# Mutating a nanobody against a DUF1871 domain-containing protein

Target, a DUF1871 domain-containing protein from Pseudonocardia: MAEHRGGDTTSARATAIRALLNEWDFIGVVPHGVRDEYDCLILELGEHLDRGAGADEVQAYLSAELVTHFGLSGGRTPAGDEFVVGLLALGT

Starting nanobody, numbered sequentially along the chain: QVQLVESGGGVVQPGRSLRLSCAASGSVDSINATGWYRQAPGKQRELVASIIIKNGRTNYADSVKGRFTISRDNSKNTMYLQMNSLKPEDTAVYYCYALVLEFSDNNYYEIPRYWGQGTQVTVSS

This is the structural model for those sequences.
Amino acid sequence: MAEHRGGDTTSARATAIRALLNEWDFIGVVPHGVRDEYDCLILELGEHLDRGAGADEVQAYLSAELVTHFGLSGGRTPAGDEFVVGLLALGT
Amino acid sequence: QVQLVESGGGVVQPGRSLRLSCAASGSVDSINATGWYRQAPGKQRELVASIIIKNGRTNYADSVKGRFTISRDNSKNTMYLQMNSLKPEDTAVYYCYALVLEFSDNNYYEIPRYWGQGTQVTVSS
């Protein structure tokens, strides 16, 4: 039975990660009022910060998620690179 | 408000070096990350190098790893990009960049970004 994790997605850090994901908006849904499209990524990205992951590790995780979860190209984009910088700045 | 001023661009031959500078002023203590972007004509801007202020971690685009080095002089609020072994494909306008993370009154993160004016780097034989 999965343990309840409500606090992990409502914390100040989780809120910041959600804001960064919605700014990136690699699917393009935010202009249509959808702000939870990327919430599935929040916990794992938080775990990357907890482990002290560097930019290469986070980029590899995102590339894999873009391909396998979202059906997109896994290549780096300028907007994705900006997301990674913002994410890593939170972990400080 | 953060103001960023770049300098050090120019025209050089392939294989040579340049050093770019970015002086920050204003609310500089609020900066969470800083770095360099570049944009060649007809292309999207791309991240070249970045540094996280609190822990000093750096990140580089694959195309510049081993050739470019980002560094900071904390006492002068100045960031540098040392560009060695320059290639024609490094030709672009280079922009200094600062990221600030702020909470609003509505518990909403503001993610303002500040850009310098840009400095031209041209690498041609």

All structures and binding changes here are computed predictions, not measurements.

## Serine 50 to arginine, lysine 54 to arginine

This variant is predicted to bind far worse than the starting nanobody, which remains the best design so far. In CDR2, Ser50 lies against target Val85, and Lys54 against target Thr92. With the arginines, no reliable complex emerges. A long, charged side chain may fit poorly where a small serine meets a hydrophobic surface.

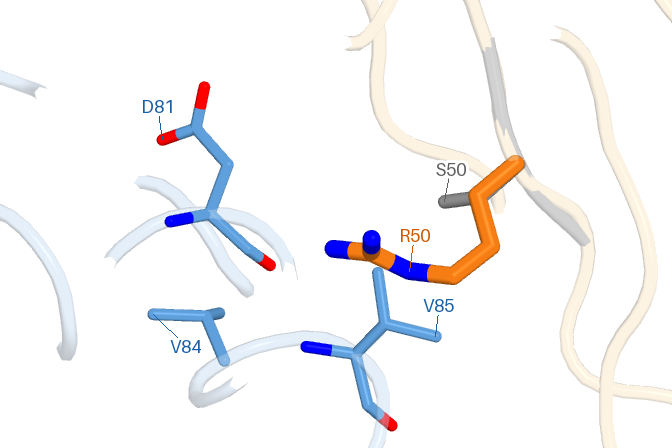
Serine 50 to arginine, overlaid on the earlier pose near target Asp81, Val84 and Val85, with the old side chain gray, the new one orange and target residues blue. Here and below, any dashes link polar atoms that lie close in one sampled model; a bond that most other predictions lack is treated as absent in the text.

## Asparagine 55 to valine, arginine 113 to asparagine

These mutations are predicted to impair binding severely and are dropped. Asn55 has no stable contact, but Arg113 in CDR3 forms salt bridges with target Glu23 and Glu82. The variant's pose is uncertain, perhaps because a short, neutral asparagine cannot span those acids.

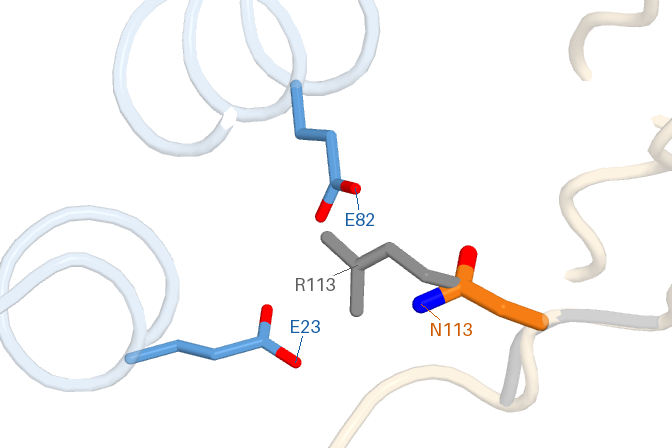
Arginine 113 to asparagine, overlaid on the earlier pose near target Glu23 and Glu82.

## Isoleucine 52 to phenylalanine, tyrosine 97 to valine

A large predicted loss of binding rules this pair out. Ile52 in CDR2 rests on target Leu88 and Ala89, while Tyr97 makes no lasting contact. The variant cannot be placed reliably. An aromatic ring may crowd the helix, or losing the tyrosine may disturb the base of CDR3.

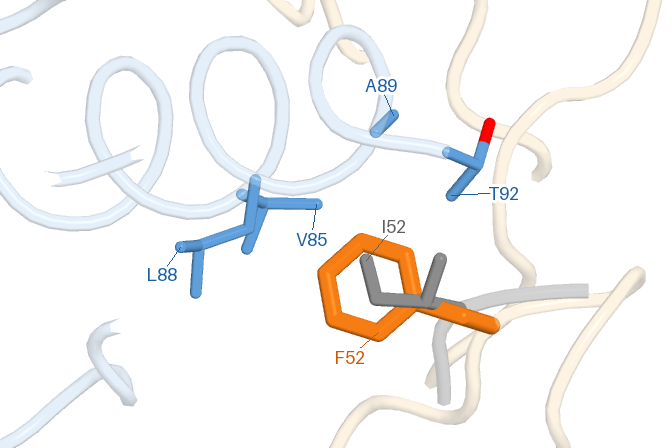
Isoleucine 52 to phenylalanine, overlaid on the earlier pose near target Val85, Leu88, Ala89 and Thr92.

## Lysine 54 to histidine, arginine 113 to histidine

The two histidines are predicted to improve binding, giving a new best design so far. His54 trades the lysine's contact with target Thr92 for hydrogen bonds to the backbone of Leu88 and Gly91, and lies against Ala89 and Gly91. Backbone groups near a helix end often lack partners, which a histidine ring can supply.

His113 gives up both salt bridges but hydrogen-bonds to target Glu23 and rests against it. Elsewhere, nanobody Gln44, Leu99 and Ile111 gain contacts with target Pro78, Gly86 and Glu23, respectively, while Phe103 leaves target Ala12. Either mutation could account for the gain.

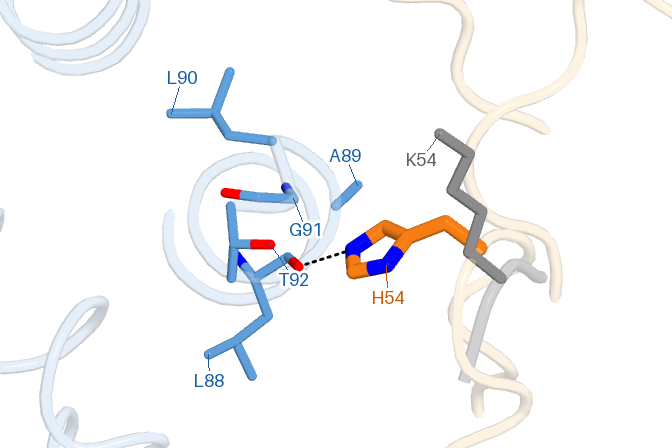
Lysine 54 to histidine, with target residues Leu88 through Thr92.

## Leucine 101 to phenylalanine, histidine 113 to arginine

This pair is predicted to impair binding and is not kept. Phe101 in CDR3 covers target Ala89 and Leu90, just as the leucine does. Arg113 restores the salt bridges to target Glu23 and Glu82, and nanobody Leu47 and Tyr97 reach target Val85, but Ile111 loses target Glu23. Additional salt bridges do not guarantee a gain, possibly because pairing charges means stripping away their water.

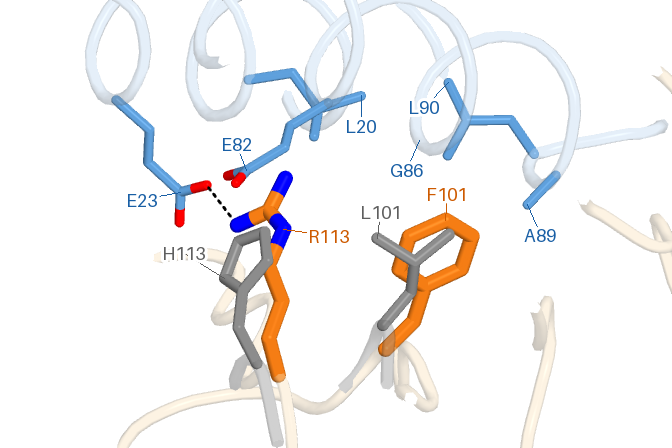
Leucine 101 to phenylalanine and histidine 113 to arginine, with target Leu20, Glu23, Glu82, Gly86, Ala89 and Leu90.

## Isoleucine 52 to threonine, isoleucine 111 to valine

Predicted binding falls sharply, so both isoleucines stay. Ile52 covers target Leu88 and Ala89, and Ile111 in CDR3 covers target Ala19, Leu20 and Glu23. Shrinking both probably weakens two hydrophobic patches at once, though the model settles on no pose that could show this.

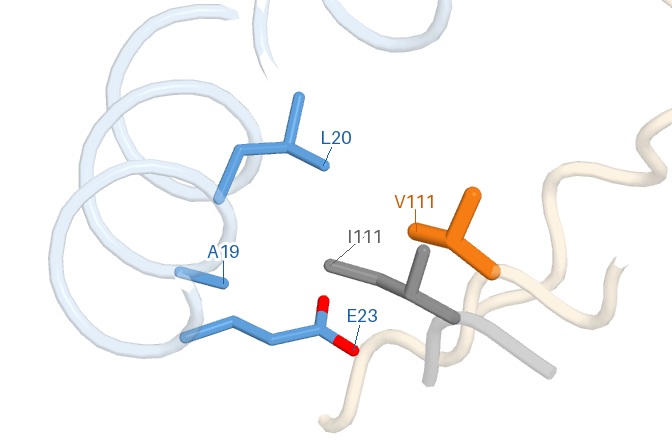
Isoleucine 111 to valine, with target Ala19, Leu20 and Glu23.

## Isoleucine 52 to tyrosine, histidine 54 to leucine

This variant is predicted to impair binding greatly and is discarded. Its binding mode is unresolved, but tyrosine adds bulk beside target Leu88 and Ala89, and a leucine side chain cannot make the histidine's hydrogen bonds to the target backbone.

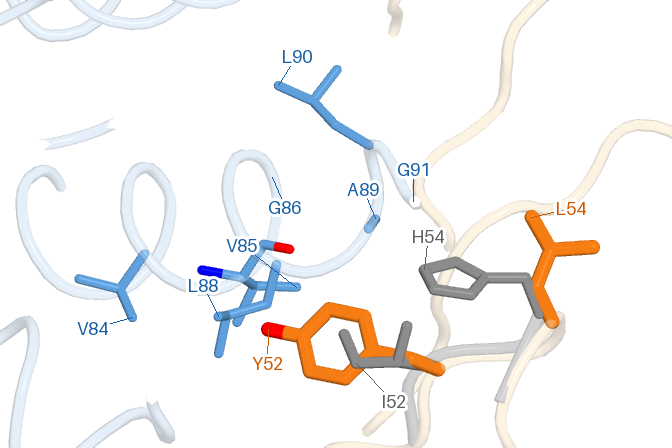
Histidine 54 to leucine and isoleucine 52 to tyrosine, overlaid on the earlier pose near target Val84 to Gly86 and Leu88 to Gly91.

## Tyrosine 108 to glutamine, isoleucine 111 to threonine

The prediction is weaker binding, and the best design so far stands. Neither side chain at CDR3 position 108 touches the target steadily. Thr111 keeps target Leu20 and hydrogen-bonds to Glu23, but loses Ala19. Nanobody His113 loses its hold on target Glu23, while Leu47 gains target Val85. The threonine may simply take over the histidine's partner while covering less hydrophobic surface.

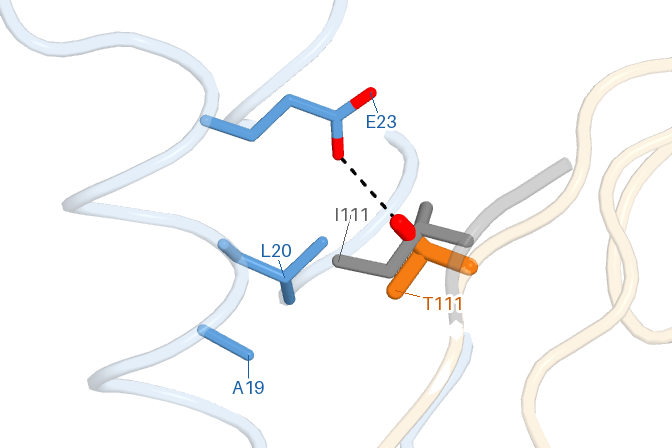
Isoleucine 111 to threonine, with target Ala19, Leu20 and Glu23.

## Isoleucine 52 to tyrosine, arginine 57 to lysine

These changes are predicted to impair binding heavily and are set aside. No dependable complex is found. The tyrosine again replaces a compact contact with target Leu88 and Ala89, and lysine may not reproduce the hydrogen bond from Arg57 in CDR2 to the backbone of target Gly52.

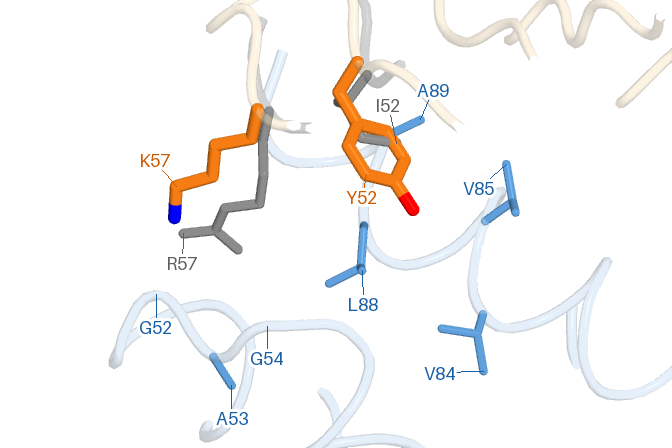
Isoleucine 52 to tyrosine and arginine 57 to lysine, with target Gly52 to Gly54, Val84, Val85, Leu88 and Ala89.

## Asparagine 32 to phenylalanine, histidine 54 to isoleucine

Binding is predicted to be much weaker, and neither mutation is retained. Asn32 in CDR1 only grazes target Ala89, yet there may be no room there for a ring. Isoleucine also lacks the polar atoms with which His54 holds the target backbone. The pose is too uncertain to separate these explanations.

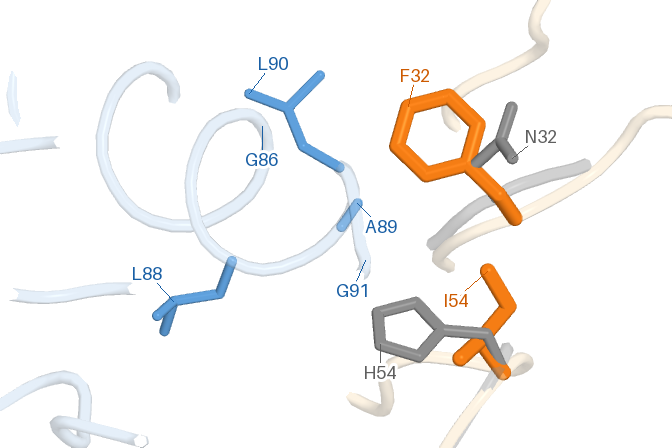
Histidine 54 to isoleucine and asparagine 32 to phenylalanine, overlaid on the earlier pose near target Gly86 and Leu88 to Gly91.

## Histidine 54 to leucine, tyrosine 108 to glutamine

This combination is predicted to impair binding and is rejected. Leu54 keeps none of the histidine's contacts with target Leu88, Ala89 and Gly91, while position 108 stays clear of the target. The lost hydrogen bonds are the likelier cause. Because a pose survives here with Leu54, its earlier partner Tyr52 looks more disruptive than Gln108.

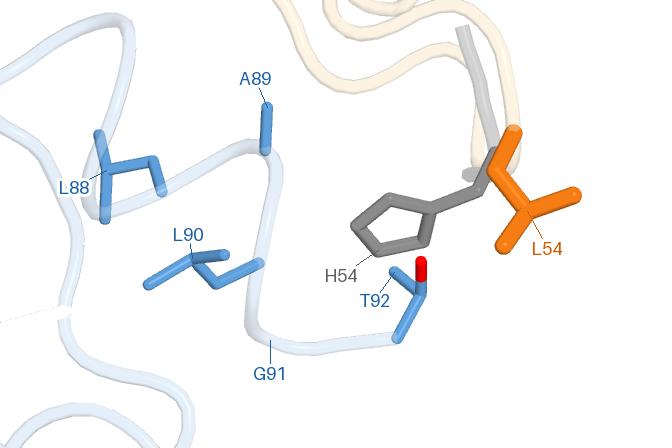
Histidine 54 to leucine, with target residues Leu88 through Thr92.

## Arginine 57 to threonine, tyrosine 97 to serine

A steep drop in predicted binding leaves the best design so far unchanged. Threonine is probably too short to reach the backbone of target Gly52 as Arg57 does, and serine removes a ring that brushes target Glu82 and Val85. The variant has no trustworthy pose.

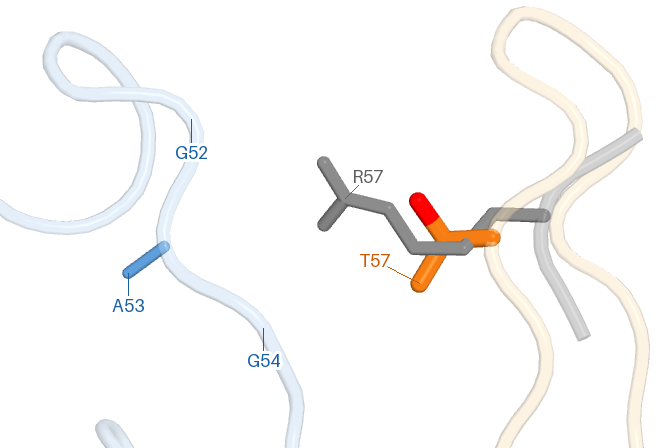
Arginine 57 to threonine, with target Gly52, Ala53 and Gly54.

## Leucine 99 to histidine, asparagine 107 to aspartate

The pair is predicted to impair binding markedly and goes no further. In CDR3, Leu99 sits against target Gly86, and Asn107 against target Thr15. Burying a polar ring or a new charge could be costly, but the variant's contacts cannot be determined.

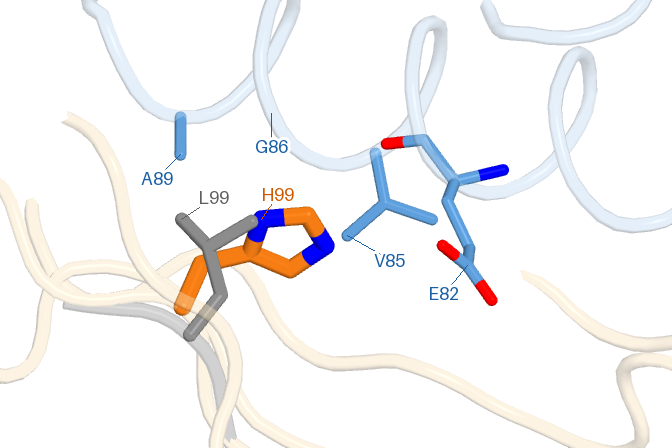
Leucine 99 to histidine, with target Glu82, Val85, Gly86 and Ala89.

## Tyrosine 108 to glutamate, proline 112 to asparagine

This variant is predicted to improve binding greatly and becomes the best design so far. The contacts do not explain why: neither CDR3 position engages the target steadily before or after, and nanobody Leu99 even loses target Gly86. Replacing a rigid proline or an outward-facing aromatic residue might let the loop adopt a better shape.

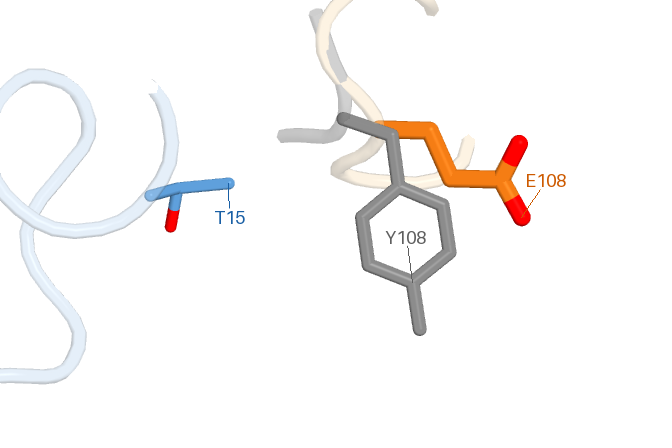
Tyrosine 108 to glutamate, with target Thr15.

## Phenylalanine 103 to glutamine, tyrosine 109 to leucine

These CDR3 mutations are predicted to improve binding and are carried forward. Phe103 only skims target Thr15, whereas Gln103 lies against target Ala12 and hydrogen-bonds to its backbone. Position 109 shifts from target Ala16 and Leu90 to Ala16, Ala19 and Leu20, a nonpolar helix face well suited to leucine. Nanobody Asn107 also settles against target Ala12 and Thr15, suggesting a closer fit along the loop.

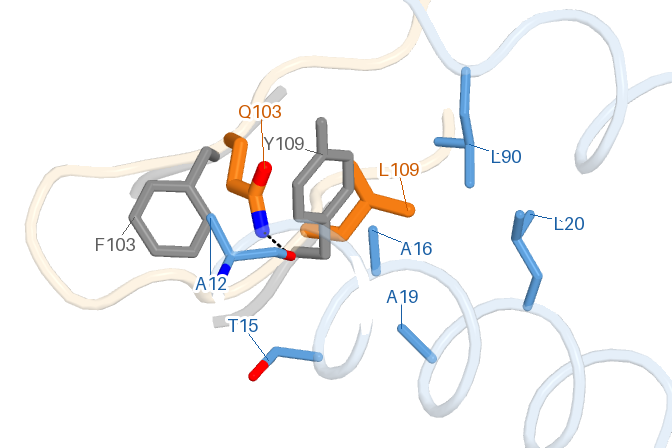
Tyrosine 109 to leucine and phenylalanine 103 to glutamine, with target Ala12, Thr15, Ala16, Ala19, Leu20 and Leu90.

## Asparagine 59 to aspartate, leucine 101 to glutamate

The two acids are predicted to impair binding severely and are not adopted. Asp59 in CDR2 keeps the asparagine's contact with target Ala55, but Glu101 scarcely reaches target Ala89 and Leu90, which the leucine covers. Nanobody Gln103 and Asn107 also lose packing at target Ala12, and Asn107 leaves Thr15. A charge on this hydrophobic patch plausibly loosens CDR3.

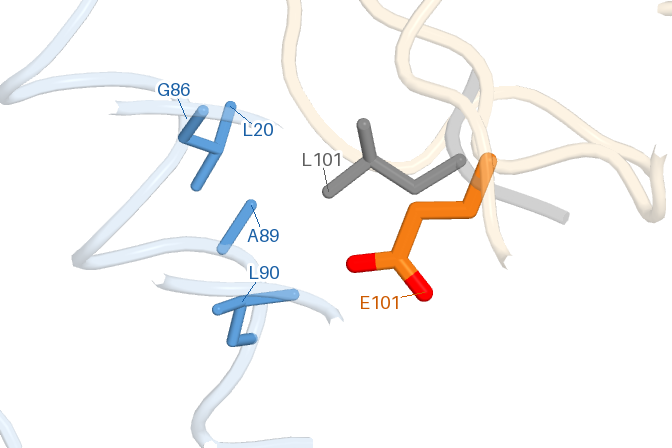
Leucine 101 to glutamate, with target Leu20, Gly86, Ala89 and Leu90.

## Glutamine 103 to phenylalanine, leucine 109 to phenylalanine

Predicted binding is essentially unchanged, so Gln103 and Leu109 stay. Phe103 forgoes the backbone hydrogen bond but covers target Ala12 and Thr15, which nanobody Asn107 releases. Phe109 keeps target Ala16 and Ala19 and swaps Leu20 for Leu90. This surface seems to accept more than one packing arrangement.

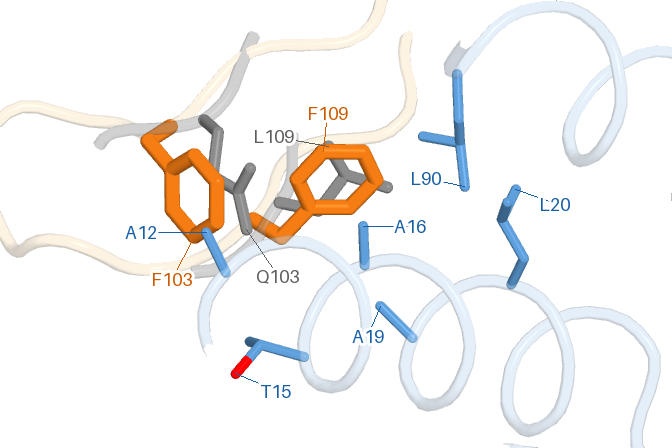
Leucine 109 to phenylalanine and glutamine 103 to phenylalanine, with target Ala12, Thr15, Ala16, Ala19, Leu20 and Leu90.

## Asparagine 32 to tyrosine, isoleucine 52 to leucine

This variant is predicted to bind far more weakly and is dropped. Its placement on the target is unclear. Tyrosine enlarges a residue at the edge of target Ala89, while leucine, though as large as isoleucine, branches differently and may fit target Leu88 and Ala89 less well.

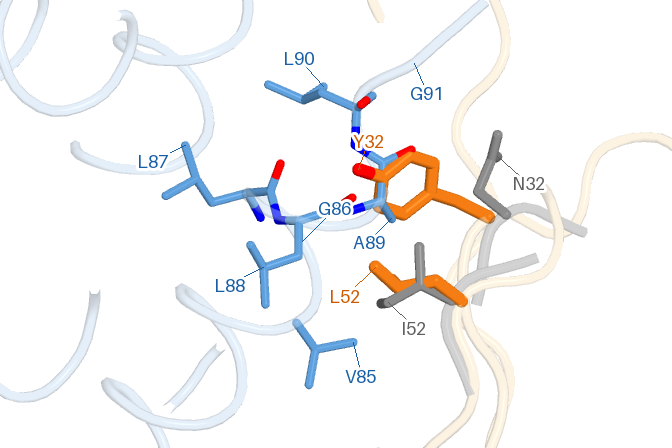
Isoleucine 52 to leucine and asparagine 32 to tyrosine, overlaid on the earlier pose near target residues Val85 through Gly91.

## Asparagine 32 to histidine, leucine 99 to arginine

These mutations are predicted to impair binding substantially and are discarded. Leu99 now rests on target Val85, where arginine would press a charge against a nonpolar side chain. Histidine again adds a ring near target Ala89. Without a credible pose, the cause remains open.

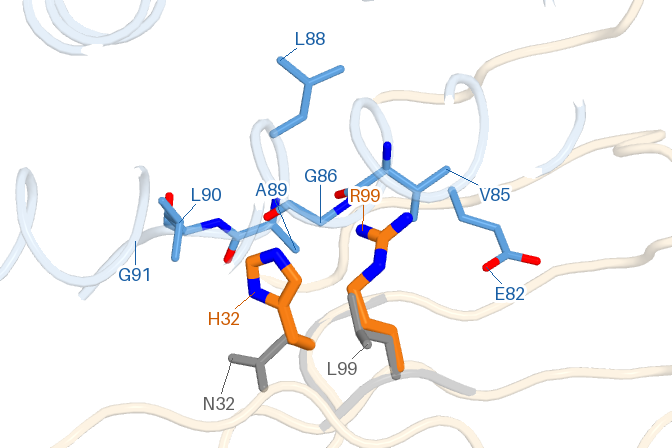
Leucine 99 to arginine and asparagine 32 to histidine, overlaid on the earlier pose near target Glu82, Val85, Gly86 and Leu88 to Gly91.

## The final design and what the target wants

The best design overall carries His54, Gln103, Glu108, Leu109, Asn112 and His113. It has a confidently modelled interface and is predicted to bind far better than the starting nanobody.

Final sequence: QVQLVESGGGVVQPGRSLRLSCAASGSVDSINATGWYRQAPGKQRELVASIIIHNGRTNYADSVKGRFTISRDNSKNTMYLQMNSLKPEDTAVYYCYALVLEQSDNNELEINHYWGQGTQVTVSS

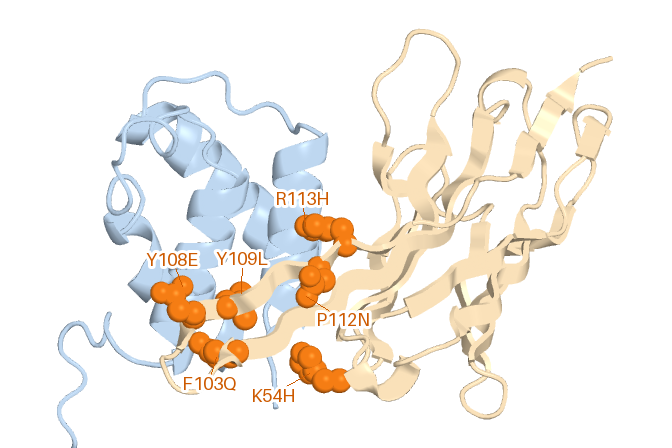
The whole final complex, with the target pale blue, the nanobody pale orange and the side chains that differ from the start as orange spheres.

Because every variant changes two residues, preferences at single positions are inferences. The predictions favor aliphatic side chains on two target helices: nanobody Ile52, Leu99 and Leu101 across target Val85, Leu88, Ala89 and Leu90, and nanobody Leu109 and Ile111 across target Ala16, Ala19 and Leu20.

Around this core, they favor well-placed hydrogen bonds: nanobody His54 to the target backbone around Leu88, Arg57 to the backbone of target Gly52, and His113 to target Glu23. Phenylalanines at 103 and 109 serve about as well as glutamine and leucine. Glu108 with Asn112 is favored despite making no steady contact.

The framework, never mutated at these positions, adds Tyr37 and Arg45 at target Glu82, Gln44 at target Pro78, Leu47 at target Asp81, and a salt bridge from Lys65 to target Asp56.

The predictions argue against replacing Ile52 or Arg57, shrinking Ile111, placing rings at nanobody position 32 or aliphatic residues at 54, and putting charged or strongly polar side chains at 99 or 101.